Biochemist: The target is a HEAT repeat domain-containing protein from Actinomycetes, and its helices present aromatic and aliphatic side chains among charged ones. How does a binder cover the greasy patches without leaving buried charges unpaired?

The target sequence is MQEVVPINATNGTPQHTRVADALSAEDTSVRLQAALAAGSSADPGFLEPLVQRCATEPDFFVRDMLSWALTRLSPEITLPRIRQELDSERAQARSQALHTLSKIGDRSAWPWITRDALHDTDDEVARTAWRVAVALVPEDEKKDLAAGLVTQLGRGDRAVRLSLSRALVDLGDESEAVLAEAAEHPDPAVAAHARATEWLRHHPETGPDEAKRVVMLGPERAAAADAAAAGGAETPNTAEPVEPAQC

The starting minibinder, 91 residues long, is SDREEILEELVDSVDFSDEGLEEDLEKAVDELARLPRERIKGADSLDAKANATPEERRKFQKTTYERLSQFTPEERREIFREIAEFLLYPV

Predicted starting complex, target first:
Amino acid sequence: MQEVVPINATNGTPQHTRVADALSAEDTSVRLQAALAAGSSADPGFLEPLVQRCATEPDFFVRDMLSWALTRLSPEITLPRIRQELDSERAQARSQALHTLSKIGDRSAWPWITRDALHDTDDEVARTAWRVAVALVPEDEKKDLAAGLVTQLGRGDRAVRLSLSRALVDLGDESEAVLAEAAEHPDPAVAAHARATEWLRHHPETGPDEAKRVVMLGPERAAAADAAAAGGAETPNTAEPVEPAQC
Amino acid sequence: SDREEILEELVDSVDFSDEGLEEDLEKAVDELARLPRERIKGADSLDAKANATPEERRKFQKTTYERLSQFTPEERREIFREIAEFLLYPV
């Protein structure tokens, strides 16, 4: 138990150097072990190695353990460094900084969740920012946040769209008016996504596969496709001149 | 909260002594992906954990076991609780 030997817990010890170097090892299991070791020690000397690895780490579990390790450190040292990372040129550095910020949960960081973050062109940065914003938003700013989030309707693939829908649902009643307005949007993808979000507010137990389908089609098309498959209807306007296909 | 209930169930499901640790950690990690989807409204936005390949999940289970086995049972419980709480939240 290396963290219980305080005399040898300074930066630059052979043990500390081995852990820091292992954060960039080729083998995923070695990087996981290093991230868990860094977090277990809670040694502030790991701040910079952890932040640097967050920016490039491809493995989901390793990235999560890097962020966990950062949350084991004092917010007095981590928050200023995370603030810097939110401005990184690297998209993954920005998304991991937002993720770690959400885990720290300090509501005084609300002003750091900017319009630029919510509109980030990188889908992972944007979807992370949406979730962090909902987690940190003061009550009296929820309507303005809802208005900002609805500008993002229709973007991304089905997973990104579901993330936005869940953020708007979690925001609560303050999103109702802006969603109703967006449901009439002239872009059909935006309107479908808005209507899907309204539908999900009332169907929160919908499974992930169905929810992803609904955010892409909208609830009306999803229901029409289900009815056509179930009934085998061959109305003149359905354009199913053969028997119903499995949907 | 629903997440707090799931967290306490997961932590309580693990015998942090040496004898049952590996098997119980494996089960608890599998449940981290399953329980939120079943019990928490909108938790499917946490799909990254649920979308991990079986190989990725097994590496995480094994590495977490190897790391925790180096601590006392009380320390294992504390560290696991923090990791599990961290993994239960969205992004």
């Amino acid at each position: 138990m290396q963290e219980v030997v305080p005399i040898n817990a300074t930066n630059g010890t052979p043990q500390h150097t081995r852990v820091a170097d292992a954060l960039s090892a080729e083998d995923t299991s070695v990087r996981l072990q290093a991230a868990l070791a860094a977090g277990s020690s809670a040694d502030p000397g790991f701040l910079e190695p952890l932040v640097q690895r967050c920016a490039t780490e491809p493995d989901f579990f390793v990235r999560d353990m890097l962020s966990w390790a950062l949350t084991r450190l004092s917010p007095e040292i981590t928050l200023p460094r995370i603030r810097q990372e939110l401005d990184s040129e690297r998209a993954q550095a920005r998304s991991q900084a937002l993720h770690t910020l959400s885990k720290i949960g300090d509501r005084s960081a609300w002003p750091w969740i900017t319009r630029d973050a919510l509109h980030d062109t990188d889908d992972e940065v944007a979807r992370t920012a949406w979730r962090v914003a909902v987690a940190l938003v003061p009550e009296d700013e929820k309507k303005d946040l809802a208005a900002g989030l609805v500008t993002q309707l229709g973007r991304g693939d089905r997973a990104v769209r579901l993330s936005l829908s869940r953020a708007l649902v979690d925001l609560g009643d303050e999103s109702e008016a802006v969603l109703a307005e967006a449901a009439e949007h002239p872009d059909p993808a935006v309107a479908a996504h808005a209507r899907a979000t309204e539908w999900l507010r009332h169907h929160p137990e919908t499974g992930p596969d169905e929810a992803k389908r609904v955010v892409m089609l909208g609830p009306e098309r999803a229901a029409a496709a289900d009815a056509a498959a179930a009934g085998g209807a061959e109305t003149p306007n359905t354009a199913e001149p053969v028997e119903p296909a499995q949907c | 909260s629903d997440r707090e209930e799931i967290l306490e169930e997961l932590v309580d499901s693990v015998d942090f002594s040496d004898e049952g640790l590996e098997e119980d950690l494996e089960k608890a990690v599998d449940e981290l992906a399953r329980l939120p989807r079943e019990r928490i409204k909108g938790a499917d936005s946490l799909d990254a954990k649920a979308n991990a390949t079986p190989e990725e999940r097994r590496k995480f289970q094994k590495t977490t076991y190897e790391r925790l086995s180096q601590f006392t049972p009380e320390e294992r419980r504390e560290i696991f609780r923090e990791i599990a709480e961290f993994l239960l939240y969205p992004v």

Structural biologist: We can compare each variant with the best design so far, the reference. Every structure and binding outcome here comes from a structure prediction model, with nothing measured.

Biochemist: Take I83A, in the binder's helix 5.

Structural biologist: I83 rests against target M65 and W68. The mutation is computed to be strongly unfavorable. The model cannot place the binder confidently, probably because alanine is too short to cover that hydrophobic patch.

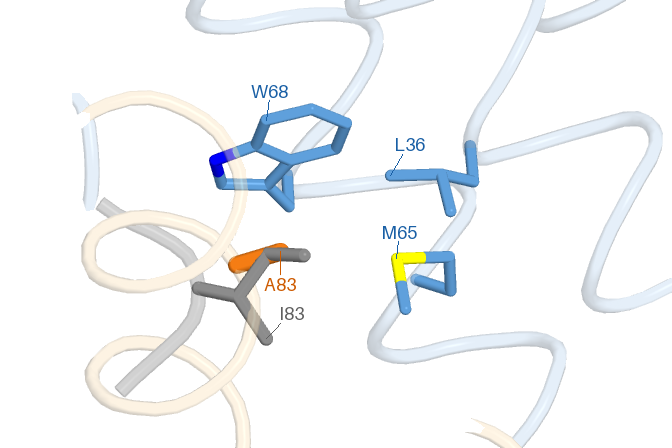
I83A beside target L36, M65 and W68, with the old side chain gray, the new one orange and target residues blue. The close-ups each come from a single predicted structure, whose polar contacts are dashed; the text goes by what most predictions agree on, which may be fewer bonds.

Biochemist: What about Q70H/L87F?

Structural biologist: Q70, in helix 4, has no consistent partner, while L87, in helix 5, touches target D64 and M65. By the model, this variant is far less likely to bind. No reliable arrangement emerges. Phenylalanine may crowd the leucine's site, but the two effects cannot be separated.

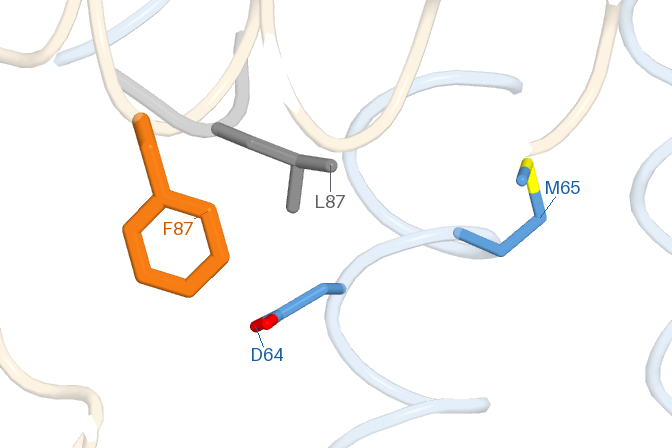
L87F with target D64 and M65.

Biochemist: And E82M/Y89Q?

Structural biologist: E82, in helix 5, forms a salt bridge with target R72, and the backbone of loop residue Y89 hydrogen-bonds to target K103. The pair is computed to be highly unfavorable, with the binder's placement uncertain. Losing the charge pair is a plausible cause, though Y89Q may contribute.

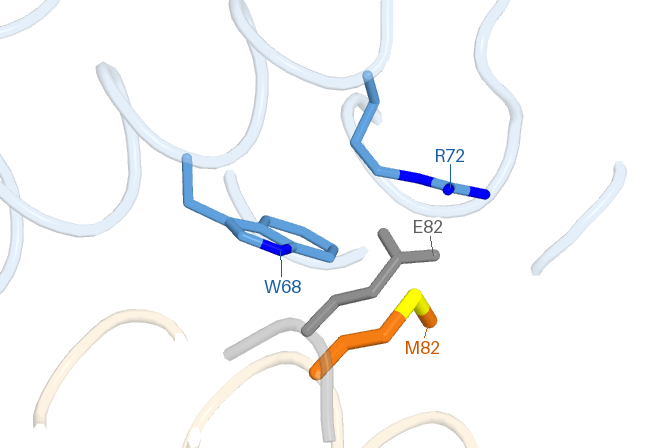
E82M near target W68 and R72.

Biochemist: How does F60N fare?

Structural biologist: F60 reaches from helix 4 to target L32, F61 and M65. The model makes binding much less likely. The binder sits differently, and N60 finds no lasting contact. A small polar amide presumably cannot replace a ring among three hydrophobic side chains.

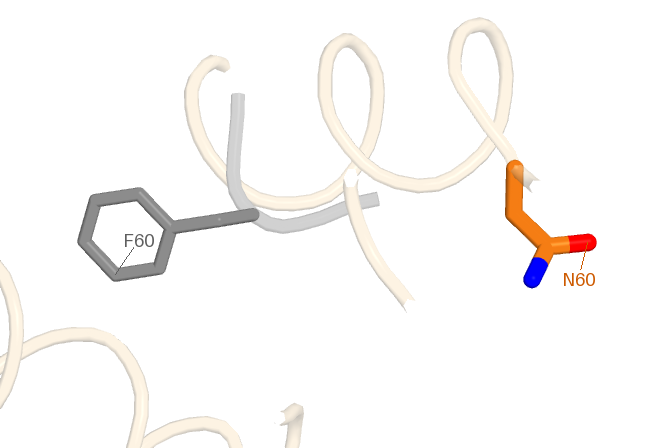
F60N, with the old binder laid onto the new pose and no target residue near enough to draw.

Biochemist: What happens with T63Y/E82F?

Structural biologist: T63, in helix 4, lies against target L32 and Q33, and E82 pairs with target R72. This is computed to be very unfavorable, and no dependable complex results. Tyrosine may be too large for the threonine's space, and phenylalanine cannot form the salt bridge; either could be responsible.

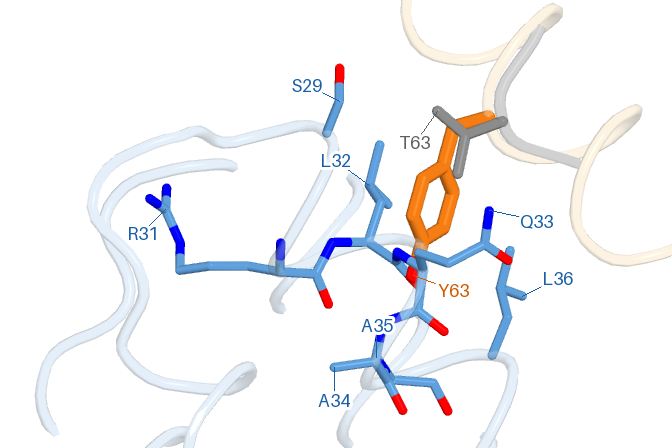
T63Y laid onto the earlier design's pose, near target S29, L32, Q33 and L36.

Biochemist: And Y89R?

Structural biologist: The tyrosine's contact is that backbone hydrogen bond to target K103. This mutation is computed to be favorable and becomes the reference. R89 keeps the bond, adds one to the K103 backbone and lies along that lysine. Arginine's reach and hydrogen-bond donors may explain the gain, although the binder also shifts, pairing its D44 with target R131 and losing contacts with target S40, P204 and P208.

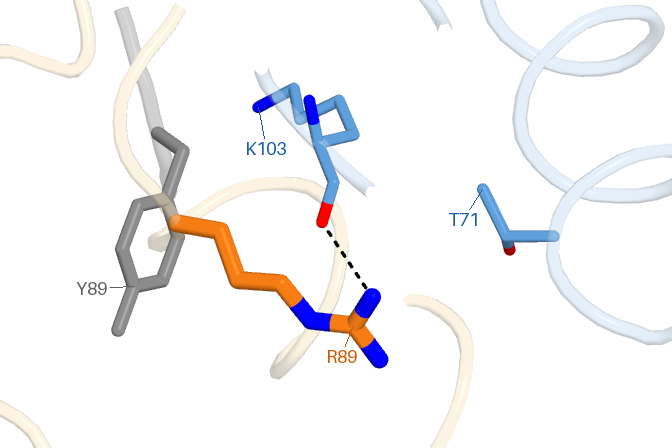
Y89R with target T71 and K103.

Biochemist: With R89 carried forward, what does I83E do?

Structural biologist: It replaces the isoleucine over target M65 and W68. Binding is far less likely by the model, which settles on no trustworthy placement. Burying a carboxylate there is probably costly. Together with alanine, this suggests the position needs nonpolar bulk.

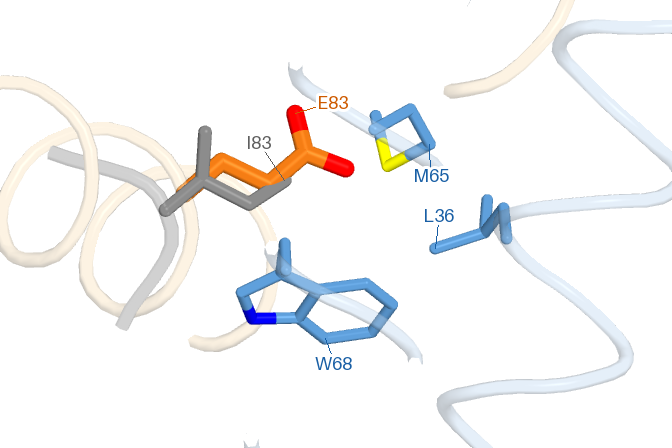
I83E beside target L36, M65 and W68.

Biochemist: What about E82M by itself?

Structural biologist: E82 still bridges to target R72 in the reference. The mutation is computed to be strongly unfavorable. M82 only grazes target W68, the binder moves, and its R67 leaves target Q33. This isolates position 82 and suggests that the salt bridge matters, consistent with both paired mutations that remove it.

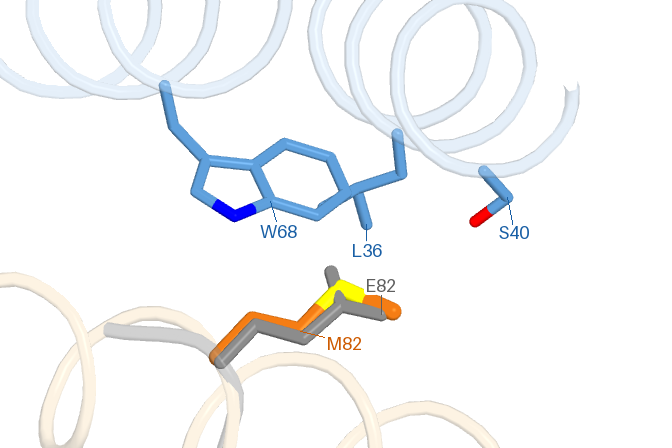
E82M near target L36, S40 and W68, with the old binder laid onto the new pose.

Biochemist: And P36L?

Structural biologist: P36 sits in a binder loop without a regular target partner. The variant is much less likely to bind, by the model. The leucine has no partner either. Elsewhere, binder P90 loses a backbone hydrogen bond to target S102 while other contacts come and go. The contacts offer no clear explanation; proline's rigidity may help shape the loop.

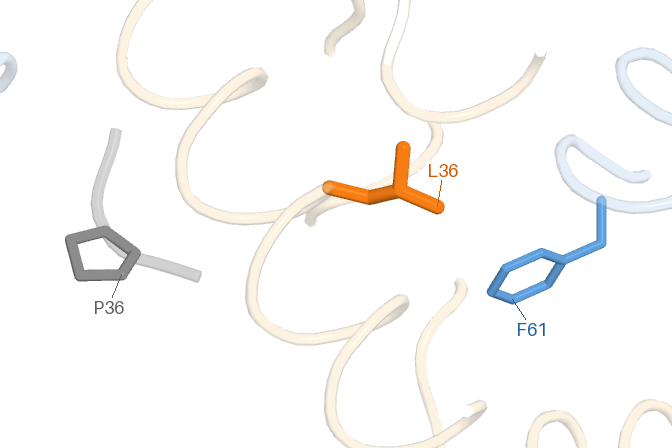
P36L and target F61, with the old binder superposed on the new pose.

Biochemist: How about I40N?

Structural biologist: I40 is another loop residue with no persistent target contact. The model finds this variant more likely to bind, so N40 joins R89 in the reference. N40 merely brushes target P208, but binder S45 gains a hydrogen bond to target E124, and binder L46 meets target S95 and H99. Other contacts disappear. The benefit may be indirect, through a rearrangement of the loop and helix 3.

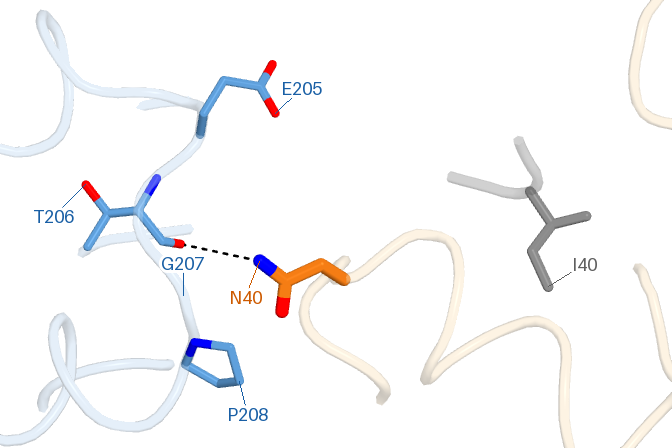
I40N near target E205 to P208, with the old binder laid onto the new pose.

Biochemist: What does D44F/N51H do?

Structural biologist: Both sit in helix 3, where D44 now hydrogen-bonds to target H99 and N51 touches target F60. The pair is computed to be highly unfavorable. In a shifted complex, F44 nestles among target L162, R166, V169, L200 and A211, but H51 is disengaged, and binder S45 and L46 lose their previous partners. The ring may draw the helix into a poorer position, though neither mutation is isolated. New packing alone does not ensure a better design.

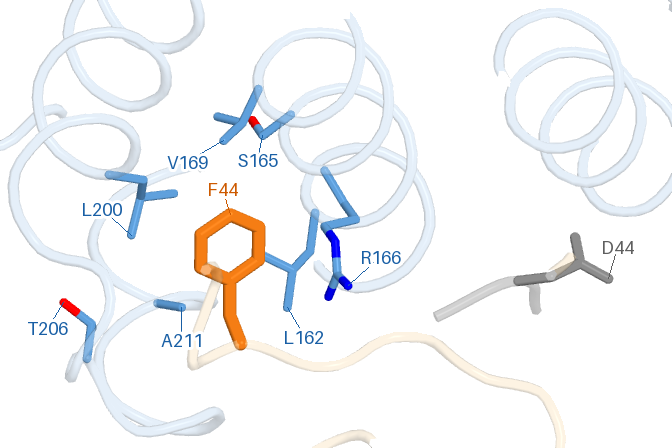
D44F among target L162, R166, V169, L200 and A211, with the old binder superposed on the new pose.

Biochemist: And K49M/R67F?

Structural biologist: K49, in helix 3, sits near the like charge of target K103. R67, in helix 4, lies across target Q33, L36 and A37. The combination is computed to be favorable, and both mutations enter the reference. M49 meets target F61, while F67 covers target L36 and A37. The binder shifts, so its S45 hydrogen-bonds to target D64 and K103 and its D47 pairs with target R166. Relieved repulsion and better hydrophobic matching are both plausible, but neither mutation can take the credit alone.

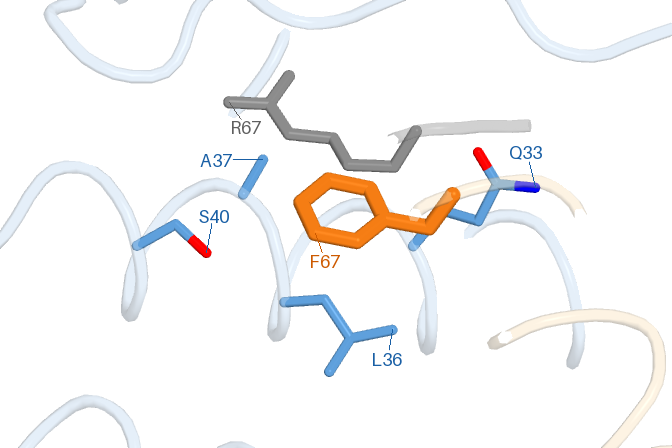
R67F with target Q33, L36, A37 and S40.

Biochemist: What about R39L?

Structural biologist: R39 is a loop residue with no sustained hold on the target. The mutation is computed to be about neutral, and the reference stays. Leucine makes no stable contact either, so this side chain probably matters little to the interface.

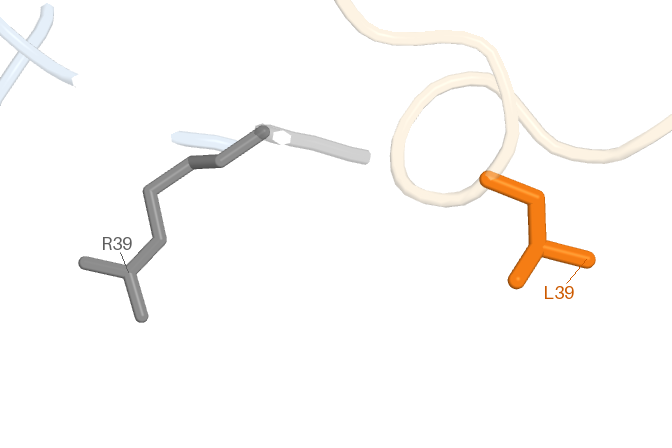
R39L, with the old binder laid onto the new pose and no target residue within drawing distance.

Biochemist: How does S45Y/P90Q compare?

Structural biologist: S45 has those hydrogen bonds to target D64 and K103, and loop residue P90 skims target R131. By the model, binding becomes far less likely. The binder moves, Y45 lies on target L32 and M65, and Q90 has no firm contact. Binder D47 loses its salt bridge, and binder V91 leaves target S102 and K103. Tyrosine may be too bulky for the serine's polar site, though losing the proline could also count.

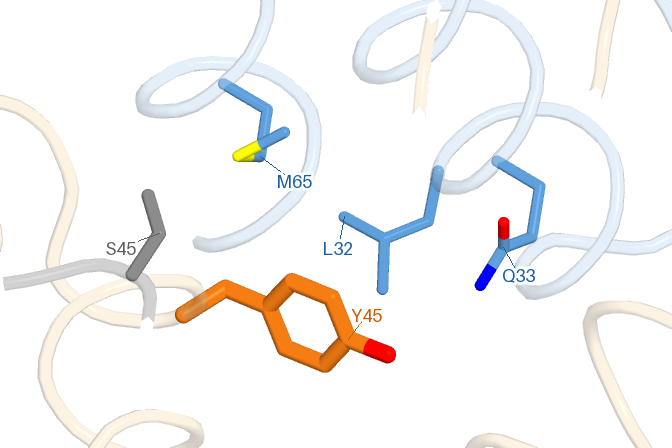
S45Y near target L32, Q33 and M65, with the old binder superposed on the new pose.

Biochemist: And M49L/Q70N?

Structural biologist: M49 rests on target F61, and Q70 lightly contacts target V4 and V5. The model finds binding about as likely as before, so neither mutation is kept. L49 still meets target F61, and N70 brushes target I7. Both substitutions seem conservative enough to preserve the local chemistry.

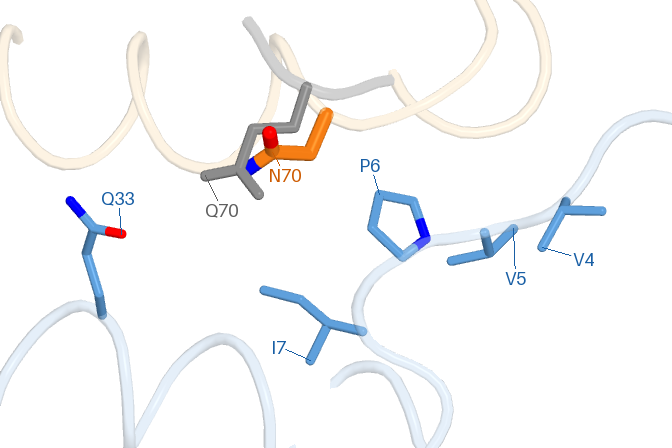
Q70N with target V4, V5, P6, I7 and Q33.

Biochemist: What happens with S45Y/N51Q?

Structural biologist: S45 bonds to target D64 and K103, while N51 has no regular partner in this reference. The variant is computed to be unfavorable. Y45 leans on target F60, F61 and D64 without the serine's hydrogen bonds, Q51 just reaches target K212, and binder V91 loses its backbone bond to target K103. Both tyrosine variants suggest that serine suits this site better, but each carries a second mutation.

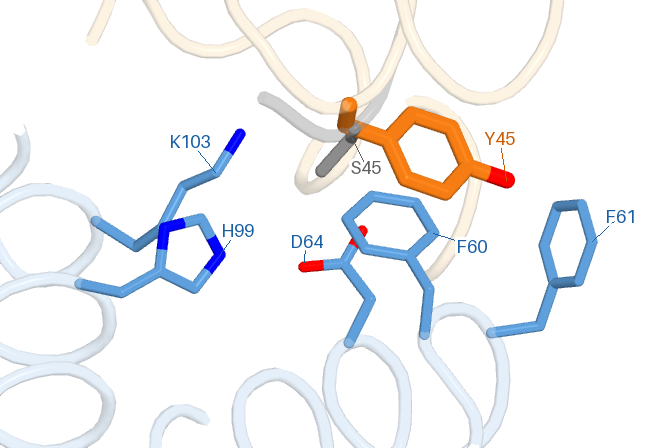
S45Y among target F60, F61, D64, H99 and K103.

Biochemist: And V91T?

Structural biologist: V91, at the binder's C terminus, touches target S102 and hydrogen-bonds through its backbone to target K103. The computed outcome is essentially unchanged, and valine stays. T91 rests against target R131, while binder N40 and G42 gain backbone hydrogen bonds to target P204 and R131, respectively. The terminus may have comparable alternative arrangements.

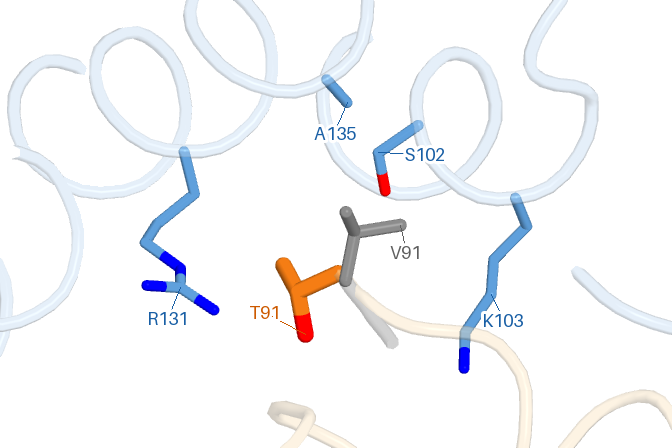
V91T with target S102, K103, R131 and A135.

Biochemist: Which design comes out best overall?

Structural biologist: I40N/K49M/R67F/Y89R. By the model, it is far more likely to bind than the start, and its interface is confidently predicted.

Its sequence is SDREEILEELVDSVDFSDEGLEEDLEKAVDELARLPRERNKGADSLDAMANATPEERRKFQKTTYEFLSQFTPEERREIFREIAEFLLRPV

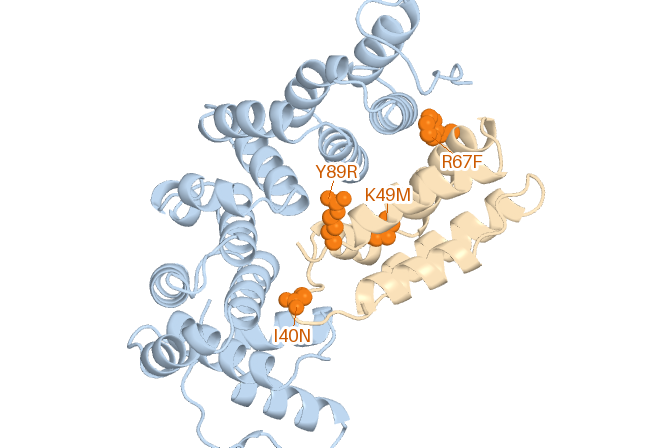
The whole final complex, with the target pale blue, the binder pale orange and the I40N/K49M/R67F/Y89R side chains as orange spheres.

Biochemist: So what does this target want from a binder?

Structural biologist: The predictions favor a hydrophobic center, with binder F60 on target L32 and F61, and binder I83 on target M65 and W68. Binder F86 also packs broadly there, though no variant probes it. Alongside, they favor methionine or leucine at binder position 49 together with phenylalanine at 67.

Around that center, they favor matched polar groups: binder E82 against target R72, binder R89 at the backbone of target K103, and probably a small hydrogen-bonding residue at binder position 45. Binder D44 and D47 pair with target R127 and R166. In the binder's loop, proline at 36 and asparagine at 40 are preferred despite little direct contact.

The predictions argue against shrinking or charging binder position 83, making 60 small and polar, or removing the acid at 82. More tentatively, since the evidence comes from paired mutations, they disfavor aromatic bulk at binder positions 44, 45, 63 and 87.